Side-chain swaps in a minibinder designed against an SGNH hydrolase-type esterase domain

The target is an SGNH hydrolase-type esterase domain-containing protein from Negativicutes. The site lies on its helices and mixes charged, polar and hydrophobic side chains.

Target sequence: MEHIESKIVAIGDSITYGFPYTSKGSWFNLAVKQLNIEHMNKGINGDTTDGMLERFYKDVLRQKLSHVIIMGGTNDAYAGIAVDEVINNLQTMAELAVDNTIIPIFGLPIPCNDVAAESLLGQYREQICKYAAENNIAIIDFYGAMVDEGSGKIKEGLHSDGIHPNETGYKVMAGVAVEFFTEMKILLIGR

Starting binder, 64 residues: SEEEDDERYEQLVRIIPALVAEHGGRMTDEALRRFERAVEEILGGEDLEPIRAALAKIVARYRR

Here is the predicted structure of the unmutated complex.
């Protein structure tokens, strides 16, 4: 029996990249380095789900991956992009991953403090959760880890500007990702 | 080259939403014919099955 090594890509926007820090400080790099998982961070500052789909072949499909973490929608929400368009893009990415024997995982976007954008982003999260449940796709609940349930905003002390985590915020997200990977036994399968 | 193939995929994917918008929010038969001509121009007769399969999946989402 051949052992299959895990290689994981995270595709997303600035919150995947680790803005305003380097990718070394991102939740993704912190988590995969702690667990010694082979990886590539494909976060791009300012990216939308359209932009992610445009580069999906290069960054994901041809890379011989075991898993892809897909997290997008924050910049779409700021741009006012319709829910159906965003979820169509995310669903298409997940289907493309499955077609290429890559296990898709959704990262559930963290809150943003802008009321109008957060209203749309909440609708995106609702549809992501519905689609993932219907299709047996795992979710990393970054939203739950970062939201102040009383205000609906990012927890005090975890952000720099109402959109991007600060260093502590990225470490909180990394902890959620470490727990997720450990529970799914990705490390054990990759070793 | 892989870089040229990456760019071809990206060019073609960017065309899809523009065609959809031009044709009332759907990939109509006319929009599809225009897209298929673009595929021929950009990919030619090259056998780039992973790219062609990905493009077909993307287009299918707009034909429903």
């Amino acid at each position: 029996m051949e052992h299959i090594e895990s290689k994981i890509v995270a595709i997303g926007d600035s919150i995947t990249y680790g803005f305003p820090y380097t990718s070394k400080g991102s939740w993704f790099n912190l988590a995969v380095k702690q667990l010694n998982i082979e990886h590539m961070n494909k976060g791009i500052n300012g990216d939308t789900t359209d932009g992610m789909l445009e580069r999906f072949y290069k960054d994901v499909l041809r890379q011989k991956l075991s898993h892809v973490i897909i997290m997008g929608g924050t910049n779409d929400a700021y741009a006012g992009i319709a829910v159906d368009e965003v979820i169509n893009n995310l669903q298409t990415m997940a289907e493309l991953a499955v077609d290429n024997t890559i296990i898709p995982i959704f990262g559930l976007p963290i809150p943003c403090n802008d009321v109008a954008a957060e209203s749309l982003l909440g609708q995106y999260r609702e549809q992501i959760c519905k689609y993932a449940a219907e299709n047996n796709i795992a979710i990393i609940d970054f939203y739950g880890a970062m939201v102040d349930e009383g205000s609906g905003k990012i927890k005090e002390g975890l952000h720099s500007d109402g959109i991007h985590p600060n260093e502590t915020g990225y470490k909180v997200m990394a902890g959620v990702a470490v727990e997720f990977f450990t529970e799914m036994k990705i490390l054990l399968i990759g070793r | 080259s892989e870089e040229e193939d990456d760019e071809r995929y990206e060019q073609l994917v960017r065309i899809i939403p523009a065609l959809v918008a031009e044709h009332g929010g759907r990939m109509t038969d006319e929009a599809l014919r225009r897209f298929e001509r673009a595929v021929e121009e950009i990919l030619g007769g090259e056998d780039l099955e992973p790219i062609r399969a990905a493009l077909a999946k993307i287009v299918a989402r707009y034909r429903r």

Binder helix 1 lies mainly against target E54, Y57, K58 and R62, while helix 3 reaches target L53, Y57 and the stretch from N88 to D99. All structures and binding effects here are computed with a model, and none is measured. Swaps are always in the binder, and each candidate is built from and compared with the running best, initially the starting design.

1. E2→P/V13→I comes out behind in the prediction. Binder E2 packs against target R62 and forms a salt bridge with it, whereas uncharged proline only grazes it. The larger I13 keeps valine's contact with target E54 and adds L53, while binder R61 stops packing against target Q91. The lost charge pair may outweigh the added hydrophobic contact, and the starting design stays.

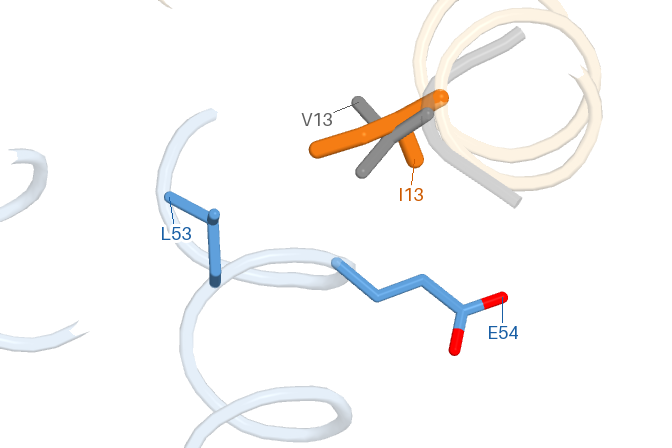
V13→I beside target L53 and E54, with the old side chain gray, the new one orange and target residues blue. Only one of the repeated predictions is pictured each time, with dashes for its possible hydrogen bonds; only those that persist from model to model count as bonds in the text.

2. R14→K/P50→A/I51→A underperforms by a wide margin in silico. The model cannot place this binder reliably, so its contacts are unknown. In the starting design, R14 pairs with target E54, I51 rests on target Y57, and P50 brushes the same ring. Lysine keeps the charge, but alanine offers much less surface than isoleucine, so thinner cover over Y57 is one possible cause.

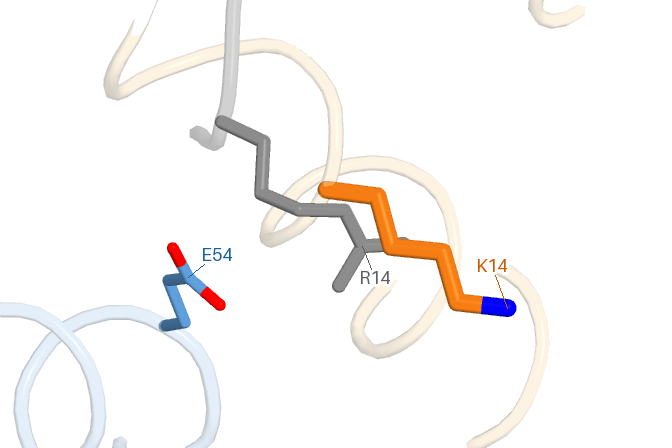
R14→K near target E54, superimposed on the earlier design's pose.

3. With R8→A/Y9→F/P17→Q, predicted binding is stronger. F9 gives up tyrosine's hydrogen bond to the backbone of target L53 but still packs against target E54 and Y57. Where P17 has no lasting contact, Q17 lies against target D50 and hydrogen-bonds to its backbone. Position 8 stays off the interface. The new contact, and removing a proline from a helix, could both help, though no swap is tested alone. All three enter the running best.

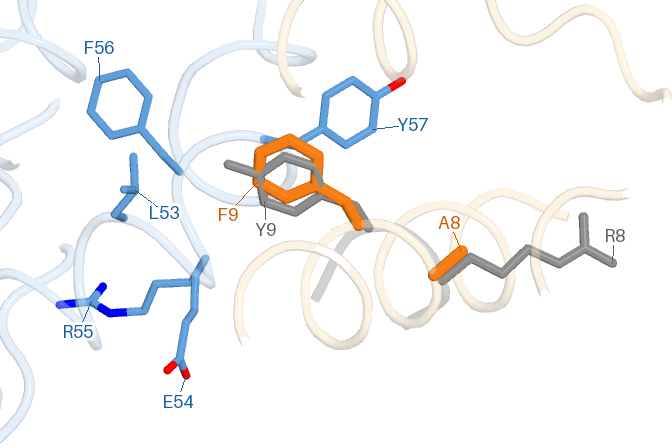
Y9→F and R8→A, with target L53 through Y57.

4. F9→L/E10→I/I51→M/K57→P is expected to reduce affinity sharply. No dependable bound arrangement emerges. The swaps alter both F9 and I51, which pack on target Y57, and remove the charges that pair binder E10 with target K58 and binder K57 with target D99. Proline, lacking a backbone NH, may also disrupt helix 3. The candidate is dropped.

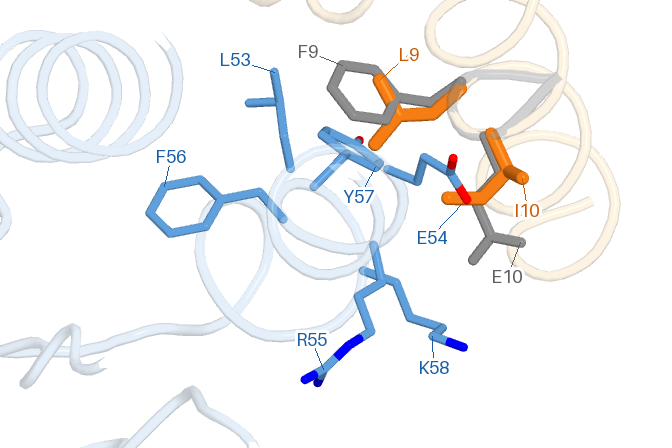
F9→L and E10→I near target E54, Y57 and K58, overlaid on the earlier design's pose.

5. R14→K/I58→D/R61→N/Y62→Q falls far behind in the prediction. Its placement is too uncertain to read. In the running best, I58 sits against target L53 and L96, an unfavorable setting for a charged aspartate. Binder R61 hydrogen-bonds to target N88 and Q91 and pairs with E95, a span that short, neutral asparagine is unlikely to cover. Either could explain the result, although R14→K also appears in candidate 2 and remains a suspect.

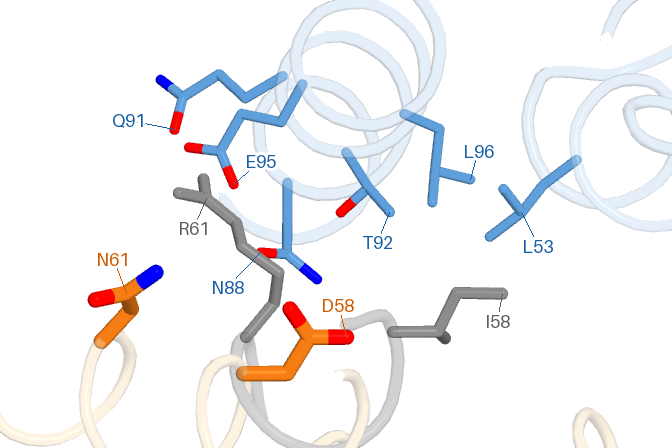
R61→N and I58→D on the earlier design's pose, with target L53, N88, Q91, E95 and L96.

6. For E10→M/Q17→F/I51→S/Y62→F, predicted binding is much weaker. Again the model settles on no trustworthy complex. Methionine cannot keep the salt bridge to target K58, phenylalanine cannot reproduce the Q17 side chain's hydrogen bonding at target D50, and small, polar serine is a poor substitute for I51 against target Y57. Binder Y62 has only marginal contacts to lose. Every candidate altering I51 so far fares badly, but always alongside other swaps.

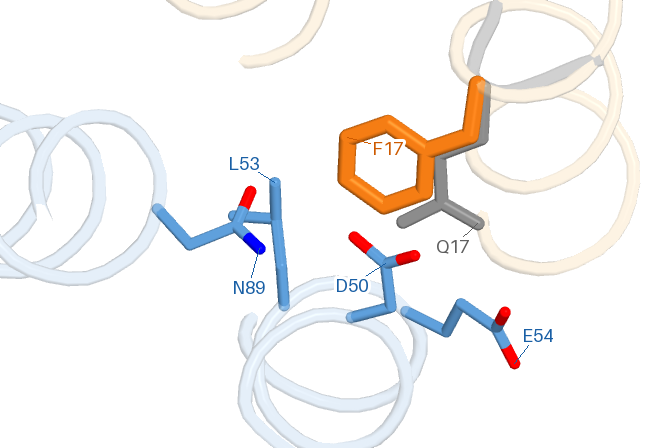
Q17→F near target D50, L53 and E54, laid over the earlier design's pose.

7. E10→A/Y62→H outperforms the running best in silico. A10 loses the salt bridge to target K58 and just reaches target E54. H62 grazes target N88, where tyrosine grazes both N88 and N89, and binder R61 no longer packs on target Q91. These contacts do not explain the gain. Alanine may help by favoring the helix, or by removing a negative charge near target E54. Both swaps are carried forward, so the bridge to K58 appears dispensable.

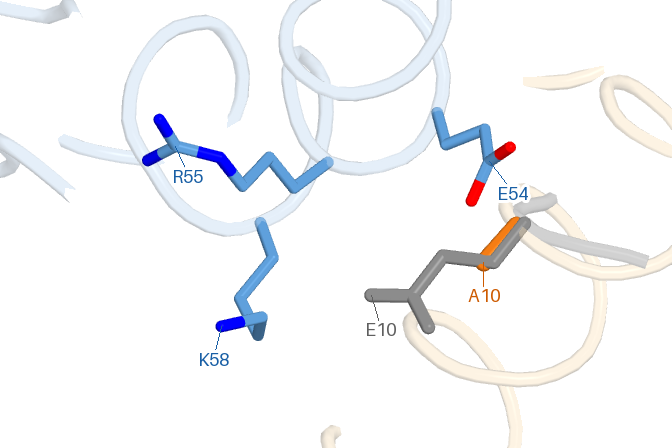
E10→A alongside target E54, R55 and K58.

8. D6→A/Q17→Y underperforms severely in silico. A6 still touches target K58 but loses aspartate's packing and salt bridge with target R62. Binder E2 also loses those interactions, hydrogen-bonding to R62 through its backbone instead, while binder E3 takes up a salt bridge. Y17 keeps the bond to the backbone of target D50 and adds packing on E54, but gives up the bond to the D50 side chain. The replacements apparently fail to compensate.

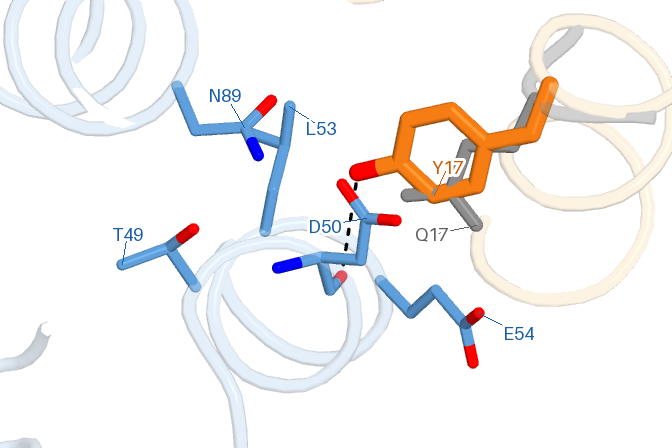
Q17→Y with target D50, L53 and E54.

9. A54→F/K57→I/H62→T is expected to reduce affinity greatly. Both F54 and I57 pack against target L96, but isoleucine forfeits lysine's salt bridges to target E95 and D99. Binder I58 loses contact with target L53, perhaps displaced by the bulky phenylalanine, and T62 makes no persistent contact. Added hydrophobic bulk seems a poor trade for charge pairing along this acidic edge.

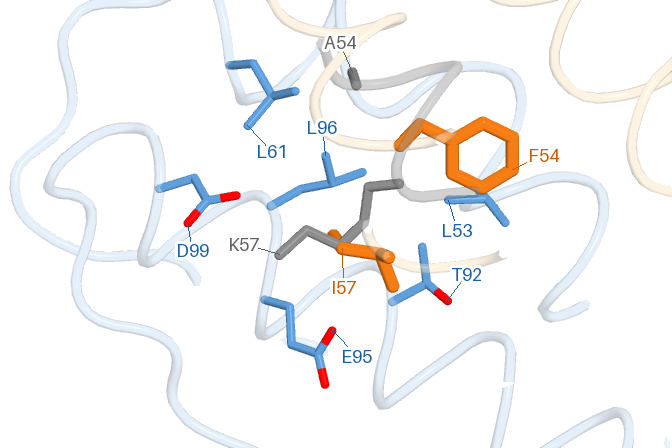
K57→I and A54→F near target L53, E95, L96 and D99.

10. E2→L/Q17→L/P50→L/K57→Q comes out behind in the prediction. L2 and L17 still touch target R62 and D50, respectively, but without the salt bridge or hydrogen bonds. Q57 replaces lysine's salt bridges with hydrogen bonds to target D99 and the backbone of target E95. L50 packs more fully on target Y57, and binder I58 and R61 gain packing on target T92 and Q91, while binder D6 loses its packing on target R62. The extra packing probably cannot offset the polar losses, and the running best stands.

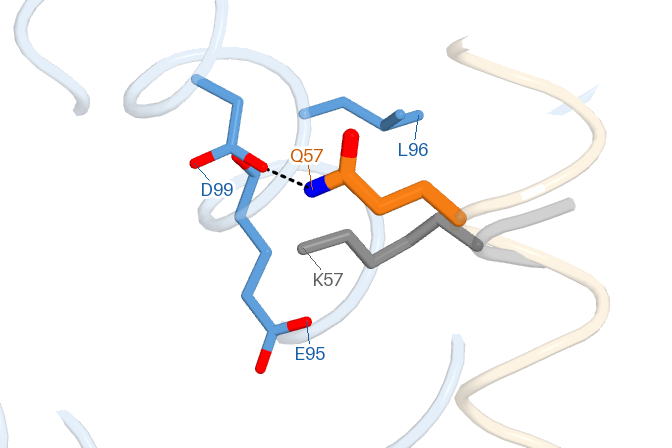
K57→Q with target E95, L96 and D99.

11. E36→D/D47→P/A60→E/H62→Y is expected to enhance affinity. The restored Y62 now hydrogen-bonds to target N88, which histidine only skims. Binder R61 regains its packing on target Q91, while binder K57 loses packing on target E95 but keeps the salt bridge. The other swaps, in helix 2, a loop and helix 3, make no stable target contact, so any effect is probably indirect, such as proline stiffening the loop. All four join the running best.

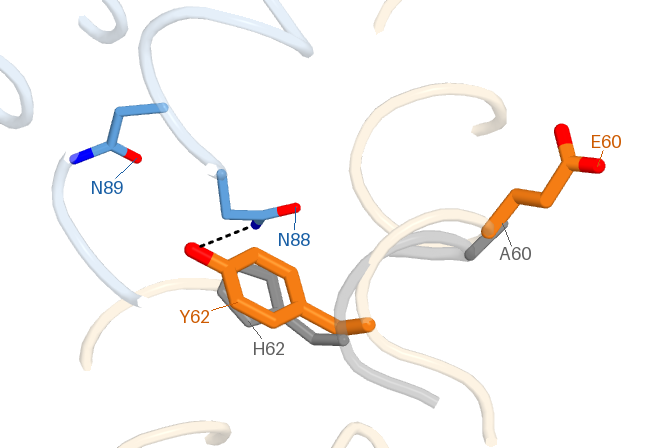
H62→Y and A60→E, with target N88 and N89.

12. Predicted binding is far weaker for D6→S/A10→V/Y62→H. The model finds no convincing way to dock it. Serine cannot keep the D6 salt bridge to target R62, and branched valine suits a helix less well than A10, which now packs against target E54. Histidine may forfeit the bond to target N88, but its presence in candidate 7 suggests that it is not the whole explanation.

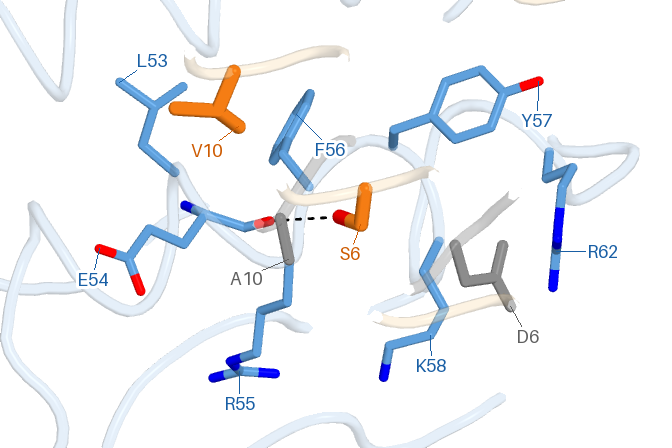
D6→S and A10→V near target E54, K58 and R62.

13. F9→M/A10→P/R61→M lands well behind in the prediction. Its position on the target is unresolved. The swaps remove the aromatic ring beside target Y57 and put proline within helix 1. Methionine also lacks the charged head with which binder R61 hydrogen-bonds to target N88, Q91 and T92 and pairs with E95. Damage on both helices is plausible, and the contributions cannot be separated.

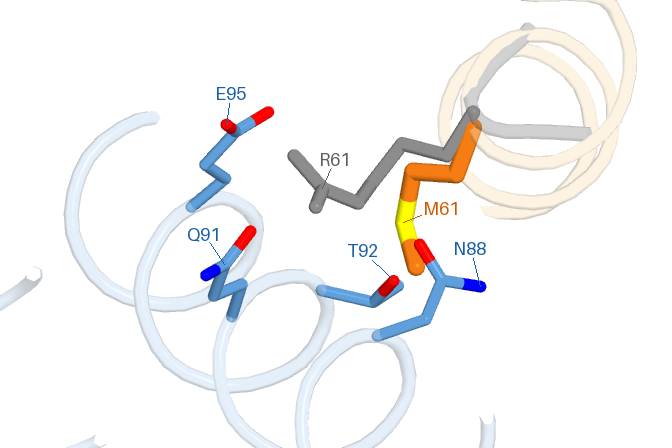
R61→M on the earlier design's pose, with target N88, Q91, T92 and E95.

14. F9→Y/R14→D/Q17→M underperforms heavily in silico. Y9 recovers its hydrogen bond to the backbone of target L53, but D14 puts a negative charge next to target E54, where arginine makes a salt bridge. M17 trades the hydrogen bonds to target D50 for packing on L53, and binder R61 loses packing on target E95. Repulsion at E54 and the loss of the D50 bonds are the likeliest causes.

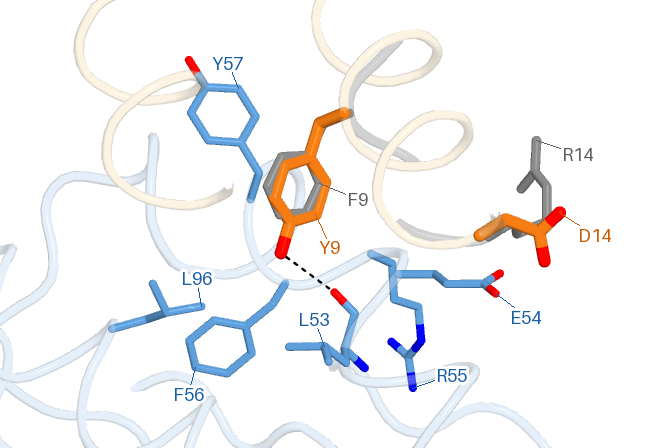
F9→Y and R14→D near target L53, E54 and Y57.

15. With K57→N/R61→A, predicted binding is substantially weaker. N57 still touches target L96 and hydrogen-bonds to target D99, but lysine's salt bridges are gone. A61 retains only packing on target T92, losing arginine's hydrogen bonds and its pairing with target E95. Binder R64 forms a bridge to E95 instead, apparently not enough to replace the two long, basic side chains.

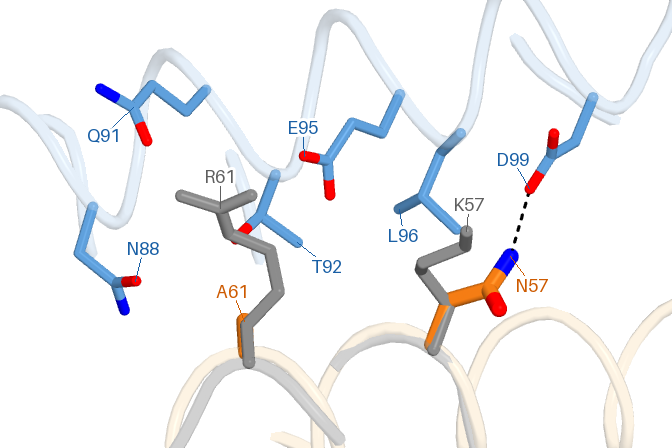
R61→A and K57→N with target N88, Q91, T92, E95, L96 and D99.

Candidate 11 is the best design overall, far ahead of the start in the prediction and with a confidently modelled interface. Its net swaps are R8→A/Y9→F/E10→A/P17→Q/E36→D/D47→P/A60→E.

Final binder: SEEEDDEAFAQLVRIIQALVAEHGGRMTDEALRRFDRAVEEILGGEPLEPIRAALAKIVERYRR

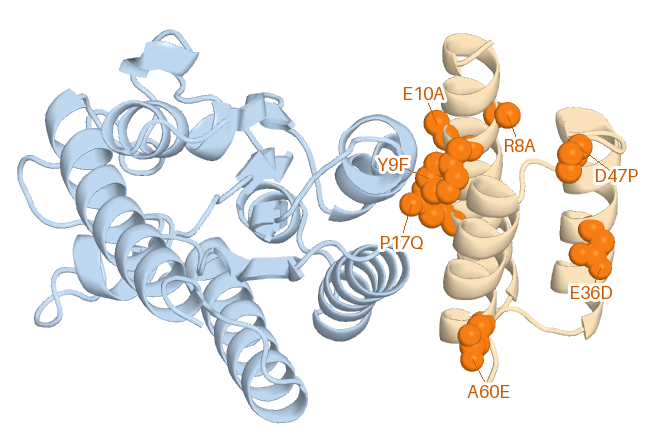
The final complex, with the target pale blue, the binder pale orange and side chains that differ from the start as orange spheres.

For this target, the predictions favor hydrophobic packing bordered by matched charges, although grouped swaps leave each position's share uncertain. On helix 1, they favor acidic residues at binder positions 2 and 6 for target R62, arginine at 14 for target E54, and glutamine at 17 to hydrogen-bond with target D50. Phenylalanine at 9, alanine at 10 and valine at 13 supply packing around target L53, E54 and Y57. On helix 3, they favor isoleucine at 51 against target Y57 and at 58 against target L53 and L96. Lysine at 57 serves target E95 and D99, arginine at 61 links target N88, Q91, T92 and E95, and tyrosine at 62 can add a bond to N88. The changes to avoid, on these predictions, are acids facing target E54 or the leucines, new prolines inside the contacting helices, small side chains at 51, and neutral replacements for the charges at 2, 6, 57 and 61.